The target is a DUF2089 domain-containing protein from Lactobacillales. Its site is a long, mostly helical surface that runs from a loop and the start of a helix to a hydrophobic patch bordered by acidic residues. A 91-residue minibinder lies across it, using its first and third helices.

Target sequence: MDWFVNLEREDQEFVKQLVIASGSLKQLAKIYQVSYPTVRMRLNTIIQKINFIEDNGANTFETKVMKLVIDEKLSLEVAKQIITDFREEQHE

Starting binder: PSILAQMLINTAQVVAQAVKDLRDEVRESKFSAKKKKRLYKIVDKMAKVSNQMAELLRKNPEPTQETVRKFRKLKKKFLRLVAKYDKVNLE

The two are predicted to dock like this:
């Protein structure tokens, strides 16, 4: 179940709450205290994240490293070095 | 494209779809004309941000650290507009 494990914890919680609510986005809008269109947008965002994960499953580590770059927790130069070193270990 | 480029493109596509969906929700809503006008103004600002994201990535097919910085700033602006949309929607 690689798609679920690779979702961020907050997205995992959203999926759980959606199942508990029997798919009711109106209930989720109340739980999250946001408008119905916003909870629908949040669901569509998660769907596209799942599709991205399934399309790029072989690159899961690289995706996690680049997430740190996007969050400004890691420089792009360091991230590239980490990914290069990882690929070299995998090649052998 | 690189995995970083793919991640940014995916995010920009999500934002573009969200703008389209929110515009459709305003059109199909039973809100007053005044409230619809307020919501459309916010959605139009979201559309501008979405277009800026797409343009940034088109001009930078291999993203640099600066590309990431600019994209993150646009994403923060988009999220602030979503919060404004919610506030007006729930009034």
């Amino acid at each position: 179940m690689d798609w679920f494990v690779n979702l961020e914890r907050e997205d995992q919680e959203f999926v759980k709450q959606l199942v508990i609510a029997s798919g009711s986005l109106k209930q989720l809008a109340k739980i999250y205290q946001v408008s119905y269109p916003t909870v629908r947008m949040r669901l569509n965002t998660i769907i596209q994240k799942i599709n991205f994960i399934e399309d790029n499953g072989a690159n899961t580590f690289e995706t996690k490293v680049m997430k740190l770059v996007i969050d400004e927790k890691l420089s792009l130069e360091v991230a590239k070095q980490i990914i290069t070193d990882f690929r070299e270990e995998q090649h052998e | 494209p690189s995995i970083l480029a793919q991640m940014l493109i995916n995010t920009a596509q999500v934002v573009a779809q969200a703008v389209k969906d929110l515009r459709d929700e305003v059109r199909e809503s039973k809100f007053s004309a005044k409230k619809k006008k307020r919501l459309y103004k916010i959605v139009d600002k979201m559309a501008k941000v979405s277009n800026q994201m797409a343009e940034l990535l088109r001009k930078n097919p291999e993203p640099t650290q600066e590309t990431v910085r600019k994209f993150r700033k646009l994403k923060k602006k988009f999220l602030r507009l979503v919060a404004k949309y919610d506030k007006v929607n729930l009034e």

All the structures and effects described here are predictions from models, untested at the bench. Each variant is made from the running best and compared with it.

We begin on binder helix 1 with glutamate 25 to asparagine. The glutamate rests on target Pro37 and forms a salt bridge with target Arg40. Computed binding is essentially unchanged. Asn25 keeps the proline contact but loses the bridge, which suggests that this charge pair contributes little.

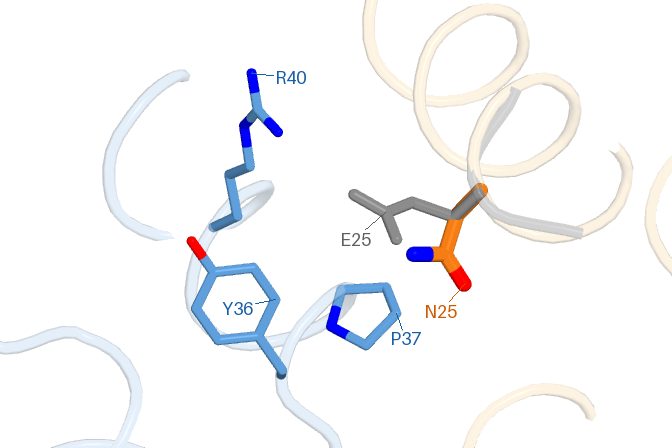
Glutamate 25 to asparagine, with the old side chain in gray, the new one in orange, and target Tyr36, Pro37 and Arg40 in blue. Dashes in these pictures mark polar contacts in a single prediction; a bond that most other predictions lack is treated as absent in the text.

Leucine 90 to asparagine alters the end of helix 3, where the leucine lies against target Val34 and Ser35. Predicted affinity falls. Asn90 finds no lasting contact, and binder Asn89 lets go of Ser35 as well. A nonpolar side chain probably helps hold this end of the helix on the target loop.

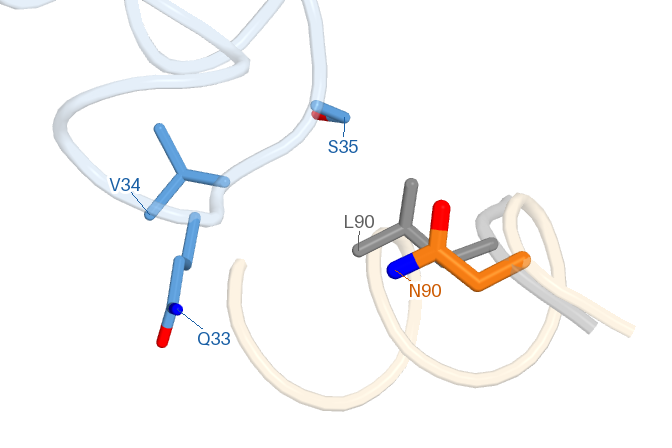
Leucine 90 to asparagine, beside target Gln33, Val34 and Ser35.

A turn earlier comes aspartate 86 to tryptophan. The aspartate hydrogen-bonds to the backbone and side chain of target Ser35, and to Thr38. The modelled interaction gets much weaker. The binder can no longer be placed reliably, so its new contacts are unknown, but the bulky indole probably cannot fit this polar niche.

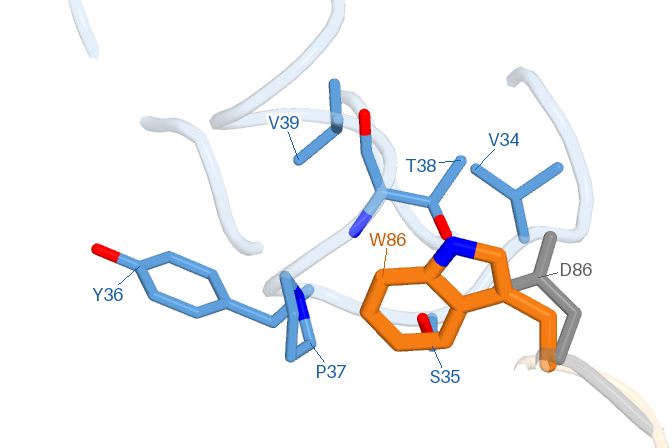
Aspartate 86 to tryptophan, overlaid on the earlier design's pose, with target Val34 through Val39.

Valine 14 to methionine lengthens a helix 1 residue that touches target Thr45 and Gln48. Predicted affinity holds steady. Met14 keeps both partners and also reaches target Lys49, so there seems to be room for a flexible nonpolar chain, though little reward for it.

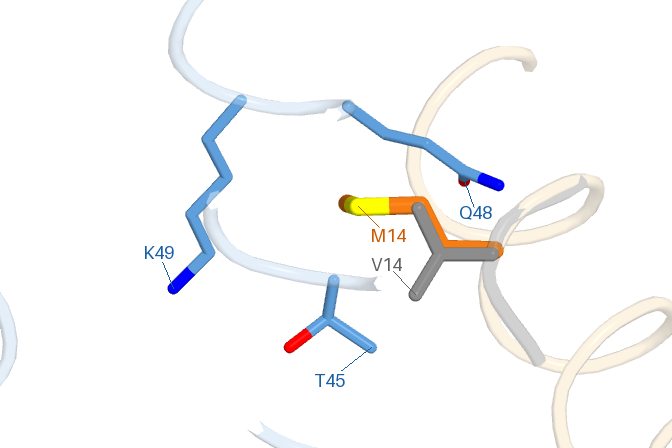
Valine 14 to methionine, with target Thr45, Gln48 and Lys49.

Leucine 4 to valine shortens a side chain near the start of helix 1, seated among target Met66, Ile70 and Leu76. Computed binding goes down sharply. Val4 reaches only Leu76, and binder Arg72 loses its hydrogen bond to the Ile70 backbone and its salt bridge with target Asp71. The shorter residue likely leaves the hydrophobic patch underfilled and unsettles the neighbouring contacts.

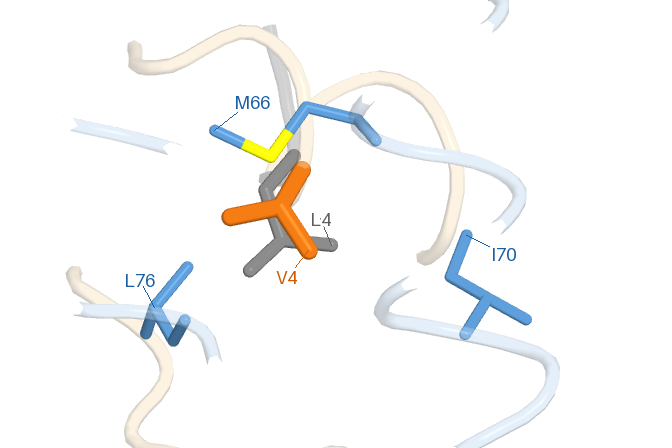
Leucine 4 to valine, among target Met66, Ile70 and Leu76.

Aspartate 86 to serine returns to the residue that hydrogen-bonds to target Ser35 and Thr38. The modelled interaction is about as strong as before. Ser86 keeps the bond to the Ser35 backbone and sits against target Val34 and Thr38. Taken with the tryptophan result, this suggests that compact size and hydrogen bonding matter more here than charge.

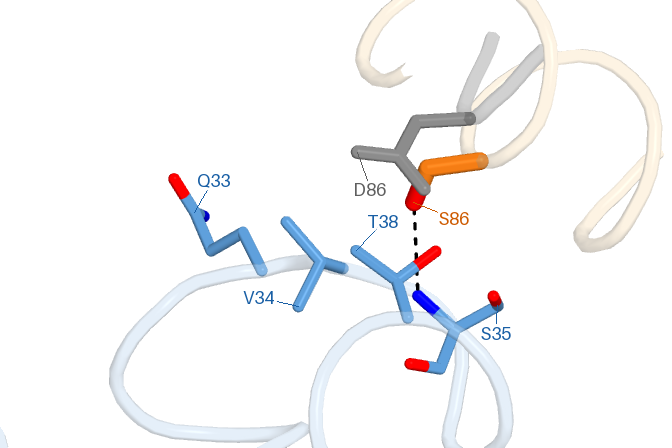
Aspartate 86 to serine, near target Gln33, Val34, Ser35 and Thr38.

Next door, tyrosine 85 to arginine replaces a ring that leans on target Pro37. There is no real shift in computed binding. Arg85 leaves the proline and hydrogen-bonds to target Ser35 and Thr38, while binder Phe78 comes off target Met41. The polar gains may roughly offset the lost packing.

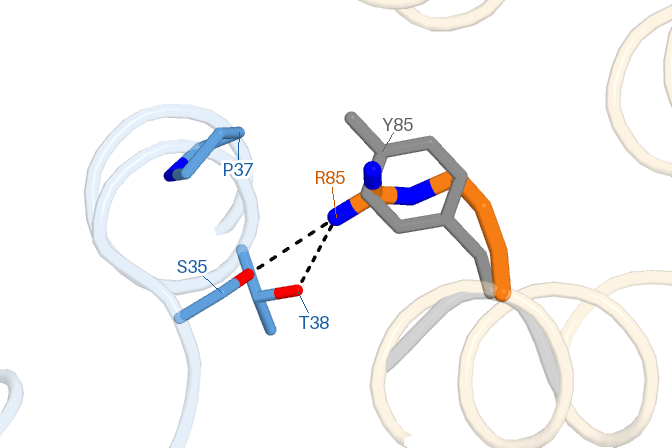
Tyrosine 85 to arginine, with target Ser35, Pro37 and Thr38.

Proline 63 to glycine changes a binder loop residue that only grazes target Leu76. Predicted affinity stays about level. Gly63 is just as peripheral, although the binder adopts a different pose. Glycine may loosen the loop, but the contacts do not explain the shift.

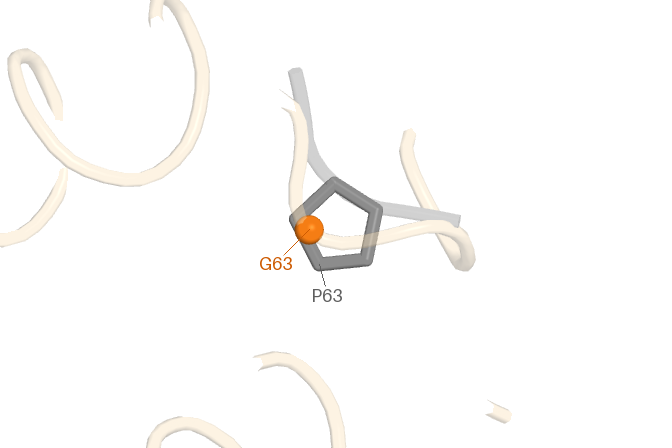
Proline 63 to glycine, with the old binder laid onto the new pose and no target residue near enough to draw.

Back on helix 1, methionine 7 to phenylalanine replaces a side chain nestled among target Phe52, Thr63, Met66, Lys67 and Ile70. The modelled interaction weakens. Phe7 retains only Phe52 and Ile70, while binder Leu4 loses Met66 and binder Gln6 loses Phe52. A rigid ring apparently cannot follow this surface as methionine does.

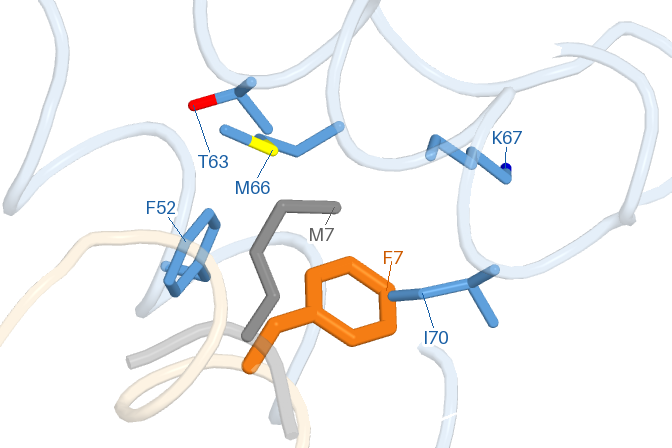
Methionine 7 to phenylalanine, among target Phe52, Thr63, Met66, Lys67 and Ile70.

Isoleucine 3 to tyrosine sits at the tip of the same helix, where the isoleucine touches target Asn56 and Met66. Computed binding goes down. Tyr3 instead lies against target Asn59 and Glu62, hydrogen-bonding to Asn59. The ring now meets only polar residues, and its hydrogen bond may not repay the loss of all contact with the hydrophobic patch.

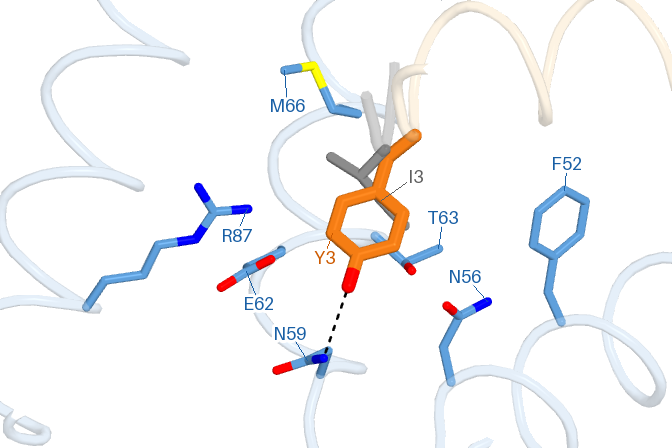
Isoleucine 3 to tyrosine, with target residues including Phe52, Asn56, Asn59, Glu62 and Met66.

Glutamate 25 to glutamine removes the charge but keeps the length of the residue facing target Pro37 and Arg40. Predicted affinity hardly moves. Like asparagine, Gln25 touches the proline without a salt bridge, again implying that the bridge is dispensable. The starting design is still the running best.

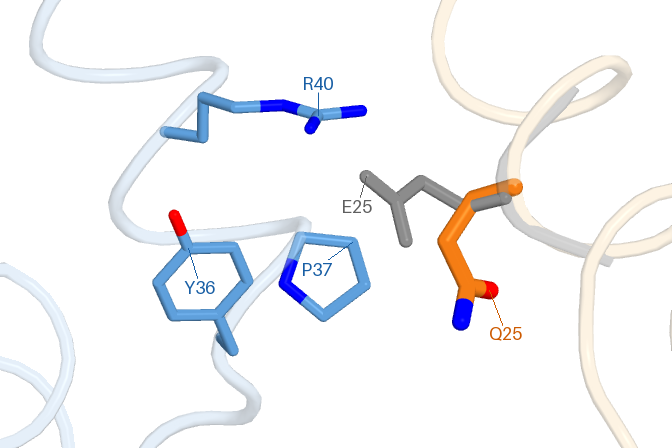
Glutamate 25 to glutamine, beside target Tyr36, Pro37 and Arg40.

The next variant pairs two helix 3 edits, lysine 75 to histidine and asparagine 89 to tyrosine. The lysine has no persistent target contact, and the asparagine touches target Ser35. The modelled interaction gets stronger, and both edits enter the running best. His75 also lacks a steady partner, whereas Tyr89 spans target Ser35 and Pro37, and binder Asp86 settles against Ser35. Broader coverage by the ring is a plausible reason, but neither edit is tried alone, so the credit cannot be assigned.

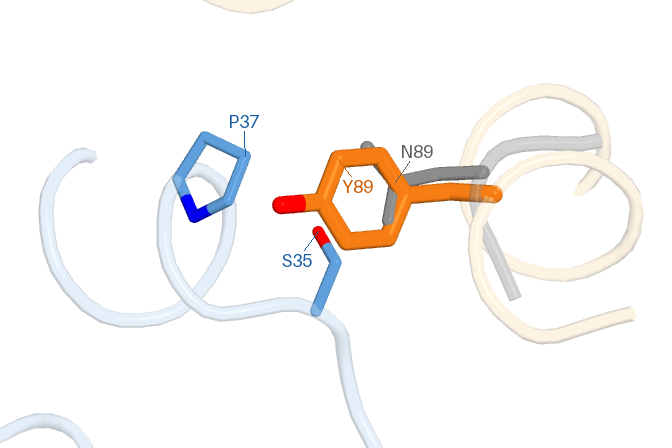
Asparagine 89 to tyrosine, with target Ser35 and Pro37.

Arginine 69 to tyrosine changes a helix 3 residue that just brushes target Glu72. Computed binding is much the same, and the edit is not kept. Tyr69 makes an equally marginal contact, so the position is probably too peripheral for the swap to matter.

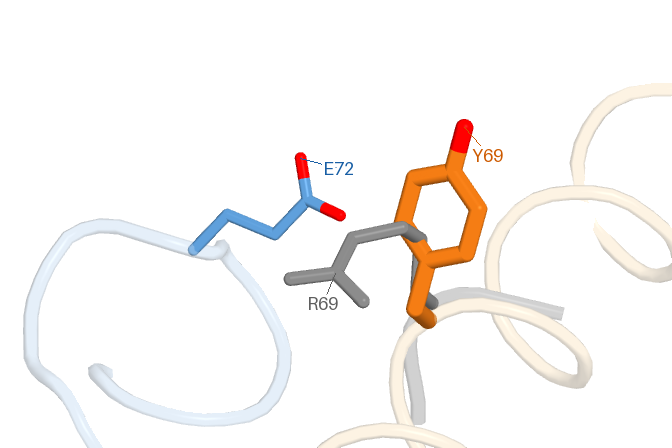
Arginine 69 to tyrosine, near target Glu72.

Isoleucine 3 to methionine revisits the tip of helix 1, which in the running best meets target Asn59, Glu62 and Met66. Predicted affinity rises, and the edit is carried forward. Met3 lies on target Phe52 and Glu62. Like tyrosine it gives up Met66, but its flexible chain finds another hydrophobic partner, which may explain the difference. The gain comes even though binder Met7 loses target Thr63 and binder Tyr89 loses target Pro37.

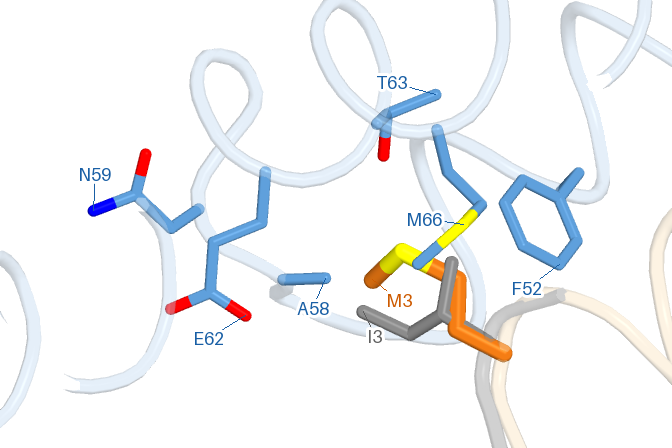
Isoleucine 3 to methionine, with target residues including Phe52, Asn59, Glu62 and Met66.

Asparagine 10 to glutamine extends a helix 1 residue that scarcely reaches target Gln48 and Phe52. This variant has a weaker modelled interaction. Gln10 hydrogen-bonds to the Gln48 backbone and presses on Phe52, but binder Met3 and Gln6 both lose that ring, and binder Asp21 loses a salt bridge with target Arg40. Despite some gains elsewhere, the longer amide may displace more useful contacts than it adds.

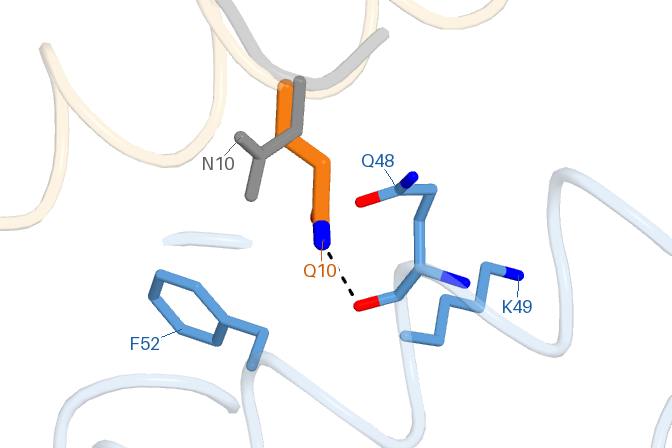
Asparagine 10 to glutamine, facing target Gln48, Lys49 and Phe52.

Further along helix 1, leucine 22 to phenylalanine enlarges a residue resting on target Pro37. Computed binding goes up, and this variant becomes the running best. Phe22 covers both Pro37 and target Thr38, while binder Val14 gains target Asn44 and binder Tyr85 gains target Ser35. The ring likely fills spare space and seats this end of the binder more snugly.

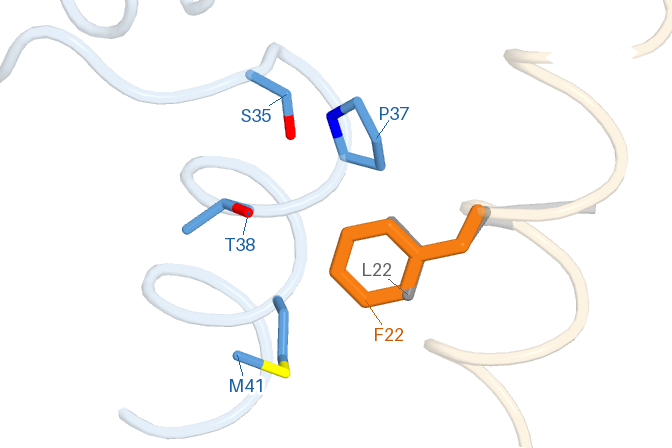
Leucine 22 to phenylalanine, with target Ser35, Pro37, Thr38 and Met41.

Valine 14 to histidine puts a polar ring mid-interface, where the valine now touches target Asn44, Thr45 and Gln48. Predicted affinity falls steeply. His14 lies against target Met41, Asn44 and Thr45, hydrogen-bonding to Thr45 and the Met41 backbone, yet binder Met3, Gln6 and Met7 all lose target Phe52. Since methionine is tolerated here in the starting design, the trouble is probably the ring's rigidity or polarity, which may lever helix 1 away from Phe52.

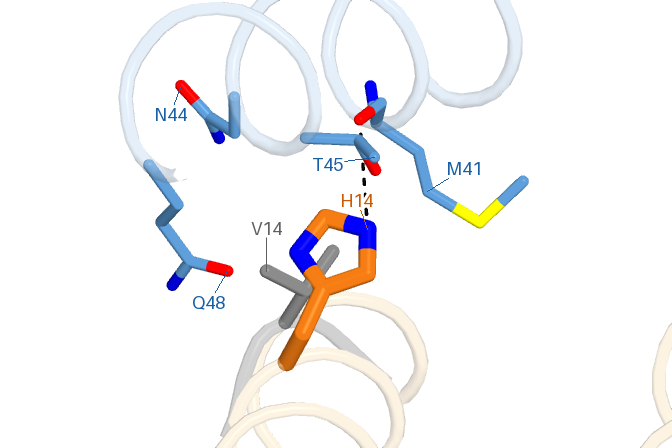
Valine 14 to histidine, with target Met41, Asn44, Thr45 and Gln48.

The best design overall carries isoleucine 3 to methionine, leucine 22 to phenylalanine, lysine 75 to histidine and asparagine 89 to tyrosine. Its computed binding is far above that of the start, and its interface is modelled with confidence.

Final binder: PSMLAQMLINTAQVVAQAVKDFRDEVRESKFSAKKKKRLYKIVDKMAKVSNQMAELLRKNPEPTQETVRKFRKLHKKFLRLVAKYDKVYLE

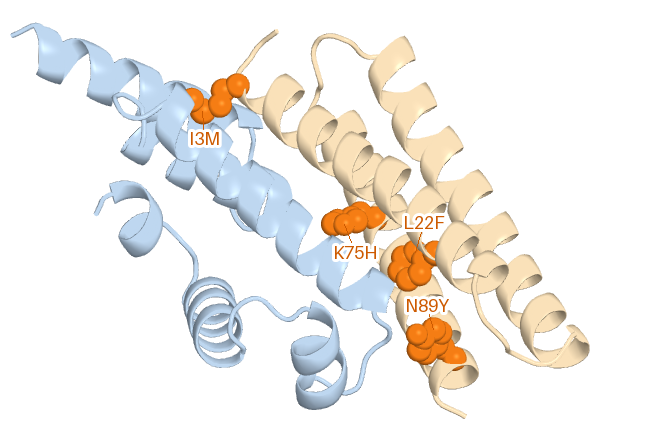
The final complex, with the target in pale blue, the binder in pale orange, and side chains that differ from the start as orange spheres.

For this target, the predictions favor nonpolar, non-aromatic side chains with enough reach at the patch formed by target Phe52, Met66, Ile70 and Leu76: methionine at binder positions 3 and 7, and leucine at 4. Binder Arg72 borders the patch and pairs with target Asp71 and Glu72, though it is never edited. Mid-interface, binder position 14 suits valine or methionine. Around target Val34 to Thr38, the models favor a binder with phenylalanine at 22, a small hydrogen-bonding residue at 86 and leucine at 90, with tyrosine at 89 supported only alongside histidine at 75. Binder positions 25, 63, 69 and 85 tolerate the swaps tried.

The binder changes predicted to hurt are aromatic rings at 3, 7 or 14, a shorter side chain at 4, a longer amide at 10, bulk at 86 and a small polar residue at 90. Above all, the predictions disfavor gaining a hydrogen bond at the cost of packing against the target's hydrophobic patch.